# Side-chain changes in a minibinder for a GIY-YIG nuclease

The target is a GIY-YIG nuclease family protein.

Target sequence: MKVKNWEGWEPEWLKLVDHYQSAPAVPGVYIICADRAITRAVGIDDNGILTVGESDNLKRRLADFVRCARTNGATGHMAGWRFSFASFEKMFPLDTLYVSWCPTVDKATAYTKEGEMLGLYLADHYELPPLNYKFNWSPQEQ

Starting minibinder: MKNEREEILEVAKEANEKADKLKGKISKERYKKLKKRIRKAIKGMLNNLSIFGSLEQFIKVFKRFAKKLFKQIEKAANQ

Modelled complex:
Amino acid sequence: MKVKNWEGWEPEWLKLVDHYQSAPAVPGVYIICADRAITRAVGIDDNGILTVGESDNLKRRLADFVRCARTNGATGHMAGWRFSFASFEKMFPLDTLYVSWCPTVDKATAYTKEGEMLGLYLADHYELPPLNYKFNWSPQEQ
Amino acid sequence: MKNEREEILEVAKEANEKADKLKGKISKERYKKLKKRIRKAIKGMLNNLSIFGSLEQFIKVFKRFAKKLFKQIEKAANQ
């Protein structure tokens, strides 16, 4: 199992395809990262952070992500991500991704913690993680 | 007390003023890279203000953002 050292993030990192169903059905925040560094508009993200998200149900959210990735969005509300995620899959295959999550007491807390994490990323890289931009990011535009 | 957008714009003004003083003192390539970095940093903060759920969260991130940005300007000046 690969552990990435990201500032202030202590939950363990797990192979996404092997462990996404182990997430609890509770509110929380999660990070999905690549197994390699990614290029940003200014510099490099050595942690390979692809997205930071929050949900009222971590288990459902991660299952939705994996299902959408495996079906190119055919089965969900991720229609706009379908095109971008398929191109993304070629650069960062689903079976190479890692996930980490941190349950929270409620969705409001998850939302607040997501904002903190995204804010720290923004301060370091001057943009949000690639998959946090709705439909305006593609692998070809890196 | 200024709102978050106004705080970012004040950093933009100061950062650009400091960078503009380096024109002609550093290579044209380094100057262009510095100006691009400043532009990207300011745009990133302005375009993503909605991620902050409180003033406290904004202040924490803003301080880190400003410190890093001015440090990068200092690095360009010393090269």

Every structure and outcome here reflects a computed prediction of the interface rather than a laboratory measurement.

## Helices 2 and 3 around target D124 and Y126

The first variant, R64N, changes a binder arginine on helix 3 that forms salt bridges with target E7 and D124 and rests against target A123. The calculation disfavors it, so the starting design remains the baseline, the design to beat. No reliable pose emerges. Asparagine is short and neutral, and probably cannot replace the charge pairing.

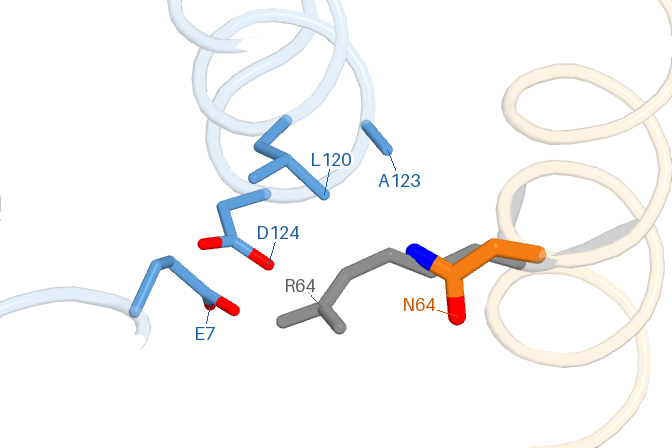
R64N near target E7, L120, A123 and D124, with the old side chain gray, the new one orange and target residues blue. These views use one predicted model apiece and draw its polar contacts as dashes; the description keeps to bonds found in a majority of the models.

On helix 2, A41T enlarges an alanine that sits against target Y126. This is expected to hurt badly. The binder can no longer be placed with confidence, which suggests that a branched side chain does not fit so close to the ring.

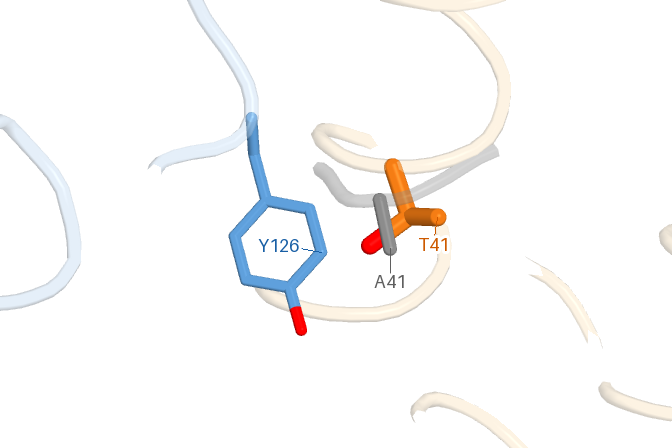
A41T beside target Y126.

K75E reverses the charge of a helix 3 lysine with no consistent target contact. The calculation favors the change, and it enters the baseline. The glutamate has no steady partner either, so direct contacts do not explain the gain.

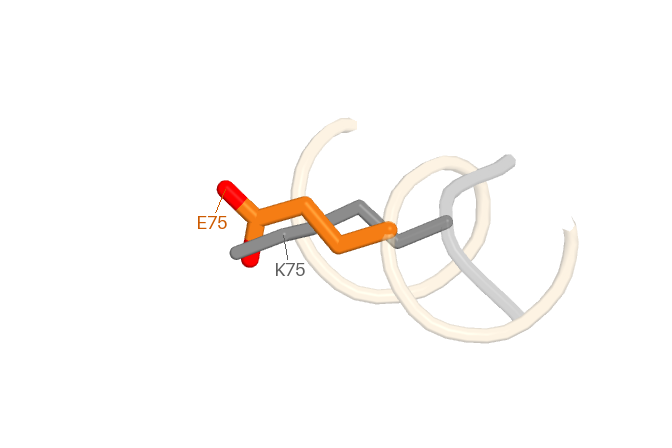
K75E, with no target residue near enough to draw.

G44N adds a side chain where helix 2 only grazes target L122 and Y126. The variant is disfavored. Asparagine lies against target Y126 and hydrogen bonds to its backbone, and binder L69 and Q72 also gain contacts with that tyrosine. However, binder K40, N48 and I51 lose their packing with target V42, L122 and L128, respectively, which may outweigh the additions.

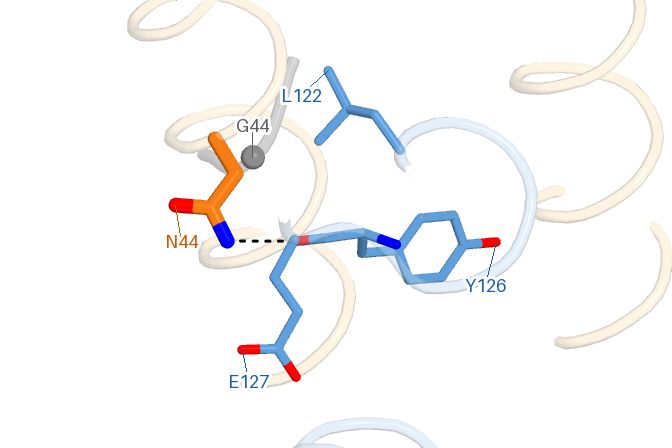
G44N with target L122, Y126 and E127.

K68M replaces a helix 3 lysine that leans on target D124 and hydrogen bonds to its backbone. The calculation strongly disfavors it. Methionine merely brushes target A123, D124 and Y126. Though similar in length, it lacks lysine's charge and hydrogen bond donor, a likely handicap beside an aspartate.

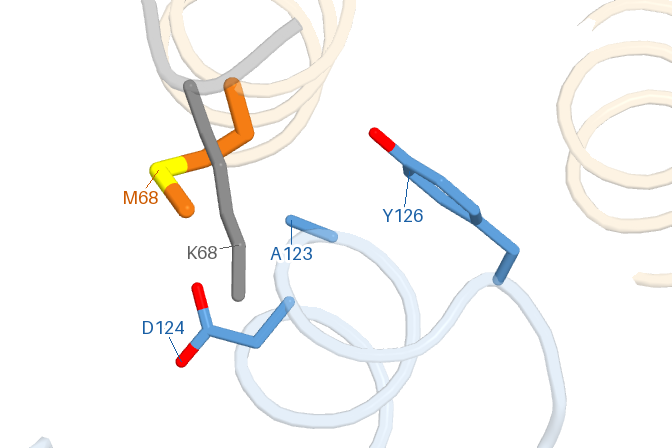
K68M with target A123, D124 and Y126.

F65I removes a helix 3 ring that contacts target A123 and Y126. The prediction is about even, and F65 stays. Isoleucine keeps both partners and reaches target L122, while contacts elsewhere are both gained and lost. Nonpolar bulk may matter more here than aromaticity.

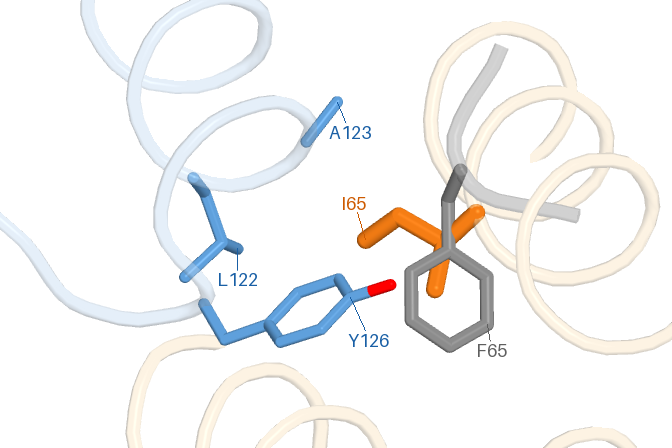
F65I with target L122, A123 and Y126.

The next variant combines R37D, A41R and F52V. In the baseline, binder R37 and A41 both meet target Y126, while loop residue F52 skims target G119 and L122. Together the changes are expected to hurt severely, and no dependable pose results. Crowding by arginine at position 41 would fit the threonine result, but the effects cannot be separated.

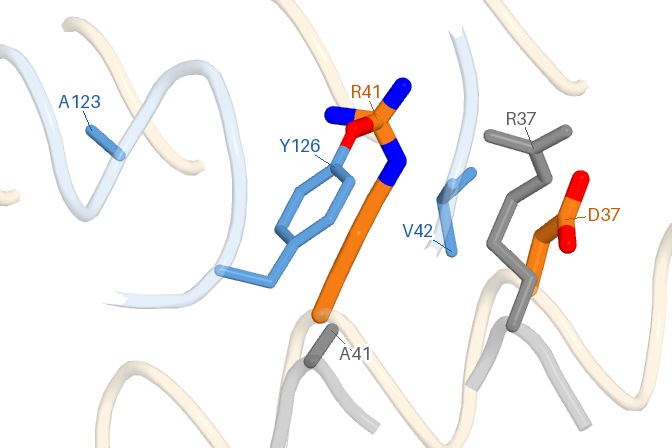
R37D and A41R with target V42, A123 and Y126.

K68Y puts a ring in place of the lysine bonded to the backbone of target D124. It is disfavored, so lysine remains. The tyrosine packs against target Y126, and binder M45, I51 and F52 gain packing, but the bond to D124 disappears, as does the one from binder Q72 to target Y126. As with methionine, losing lysine's polar contact appears costly.

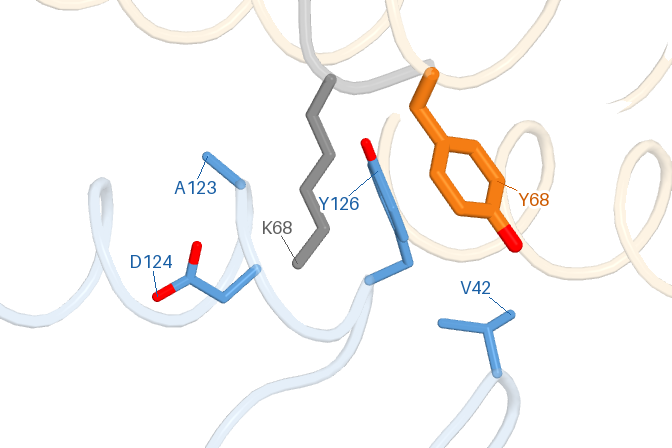
K68Y with target V42, A123, D124 and Y126.

## The loop region facing target Y111 to E116

G53P changes a glycine in the loop between helices 2 and 3 that has no lasting contact with the target. It is expected to help and joins K75E in the baseline. Proline settles against target Y111, T112 and G115. Its ring supplies nonpolar surface and may also stiffen the loop in a useful shape.

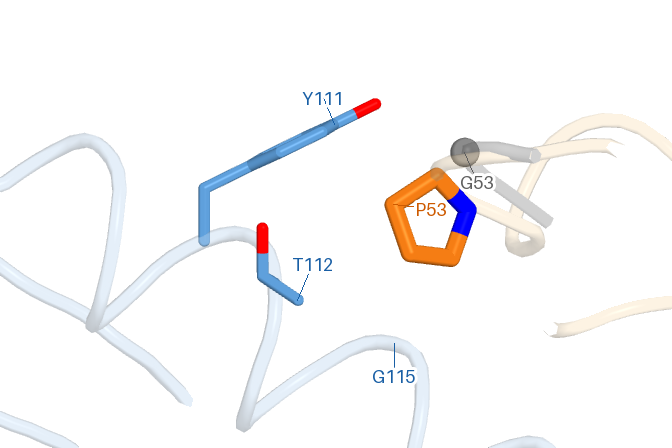
G53P with target Y111, T112 and G115.

Near the end of helix 2, S50G removes a side chain in only faint contact with target Y111. The calculation disfavors this. Glycine's contact is equally faint, and binder R37 gains a hydrogen bond to the backbone of target V42. These contacts do not account for the result; glycine may destabilize the helix.

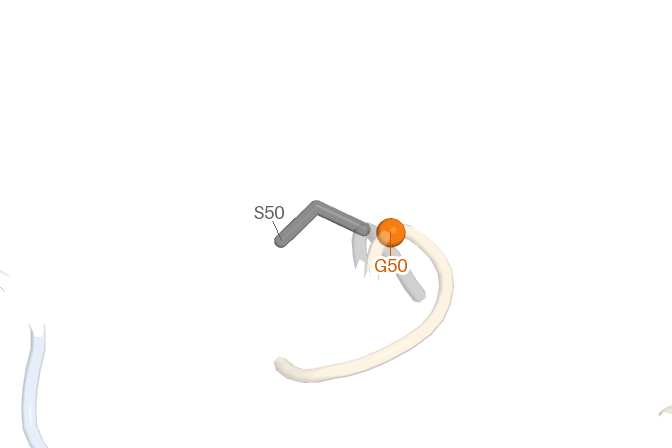
S50G, with no target residue within drawing range.

Q57I replaces a helix 3 glutamine that lies against target E116 and hydrogen bonds to it. The change is favored and carried forward. Isoleucine keeps the packing, while binder K60 now forms a salt bridge with E116. Binder F52 closes onto target G119 and L122, though R64 loses touch with target L120. Plausibly, isoleucine covers the glutamate's carbon chain and leaves its charged end free for lysine.

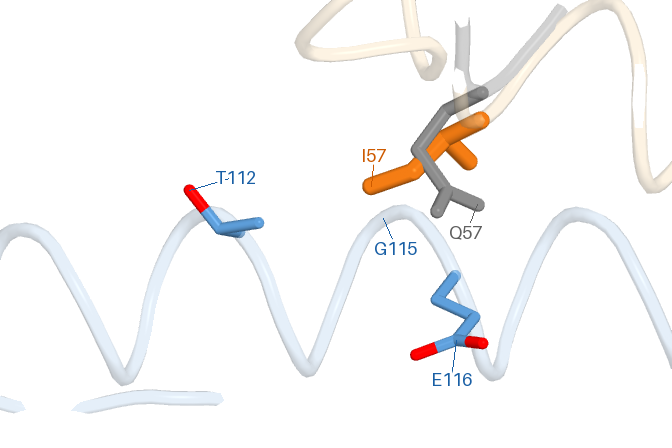
Q57I with target T112, G115 and E116.

## Helix 2 and the adjoining loop

G44N is now tried on the updated baseline, where the glycine still just skims target L122 and Y126. Again it is expected to hurt. Asparagine makes the same contacts with target Y126, which binder R37 also reaches, but K40 loses target V42, and N48 and F52 lose target L122. The recurring losses suggest that the added side chain nudges helix 2 out of position.

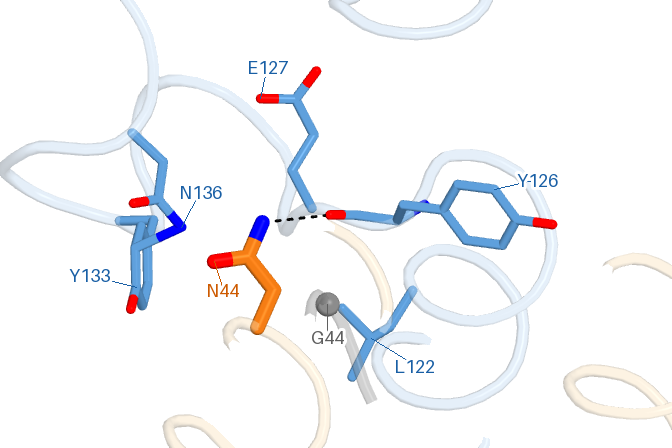
G44N with target L122, Y126, E127, Y133 and N136.

A41S, P53I and I57F arrive together. The alanine contacts target Y126, the proline target Y111, T112 and G115, and the isoleucine target E116. This variant is heavily disfavored, and its placement on the target is uncertain. Each change disturbs an existing packing site, so any of them could contribute.

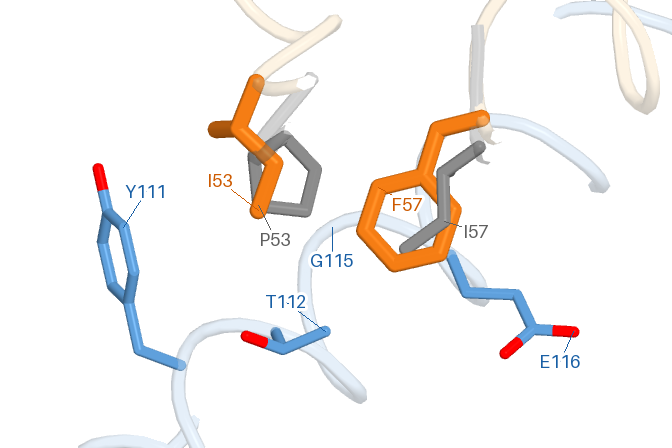
P53I and I57F with target Y111, T112, G115 and E116.

N47D puts a negative charge at a helix 2 position without a regular target partner. The calculation is essentially indifferent, and N47 is retained. Aspartate finds no partner either, which may explain the tolerance, although binder R37 picks up contact with target Y126.

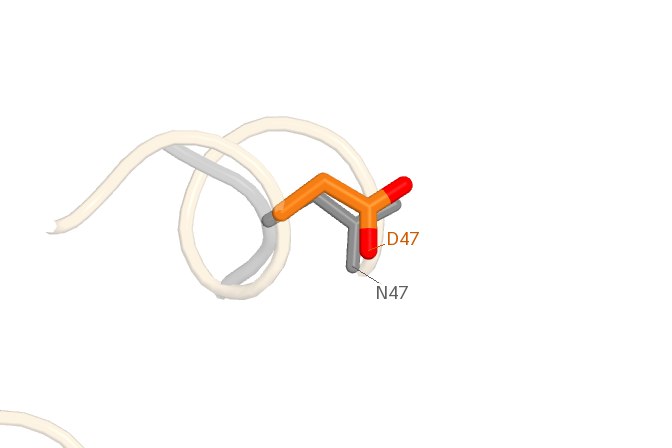
N47D, with no target residue close enough to show.

Another variant groups R37V, K40R and F52I. Binder R37 and K40 both rest on target V42, and F52 on target G119 and L122. The calculation favors the set, which becomes the baseline. V37 and R40 keep hold of V42, R40 also reaches the target's own A41, and I52 makes no persistent contact. Binder K60 gains packing with target L120, while K68 gains target Y126 but loses its bond to the backbone of target D124. A better fit around the target loop is possible, but no single change can be credited.

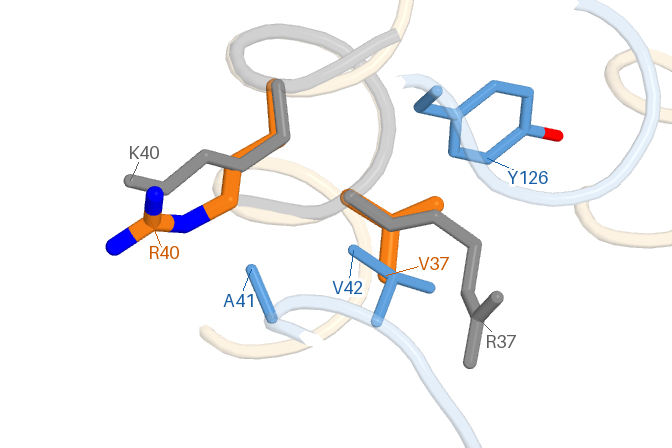
K40R and R37V with target A41, V42 and Y126.

## Helix 3 beside target Y126

Q72H exchanges a glutamine that both touches target Y126 and hydrogen bonds to it. It is expected to make little difference, so Q72 stays. Histidine preserves both interactions, and binder K68 regains its bond to the backbone of target D124. Either polar side chain seems able to serve the tyrosine.

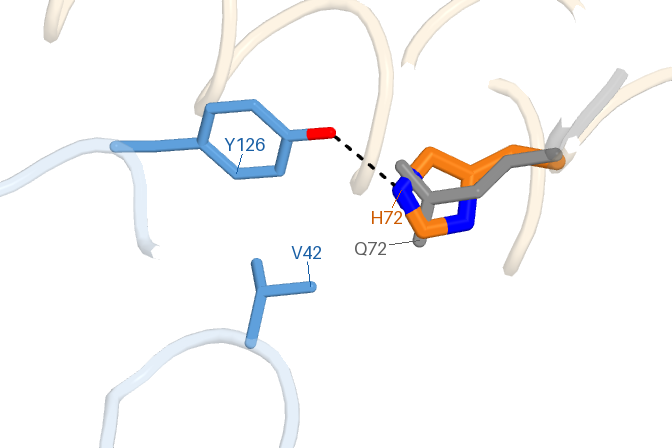
Q72H with target V42 and Y126.

## The whole interface

The best design carries R37V, K40R, F52I, G53P, Q57I and K75E. The calculation favors it by a wide margin over the start and models its interface confidently.

Final sequence: MKNEREEILEVAKEANEKADKLKGKISKERYKKLKKVIRRAIKGMLNNLSIIPSLEIFIKVFKRFAKKLFKQIEEAANQ

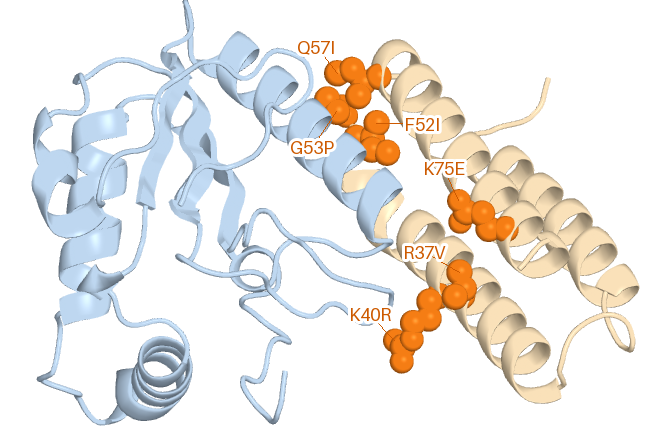
The final complex, with the target pale blue, the binder pale orange and side chains that differ from the start as orange spheres.

The predictions favor a binder that covers the target helix from T112 to D124 and the following loop with largely nonpolar packing, supplied by binder M45, N48, I51, V61 and phenylalanine or isoleucine at 65. Proline at 53 extends that surface, and isoleucine at 57 suits target E116 alongside the salt bridge from binder K60. Binder V37 and R40 cover target V42, though they are favored only as a set with I52. Glutamate at 75 is preferred without an evident contact.

Around target E7, D124 and Y126, the predictions favor long, positive side chains at binder 64 and 68, and accept glutamine or histidine as a hydrogen bond partner at 72. They prefer binder A41 and G44 to stay small beside target Y126. By these calculations, the changes to avoid are enlarging those small residues, removing the charge at 64 or 68, and placing glycine in the helix at 50.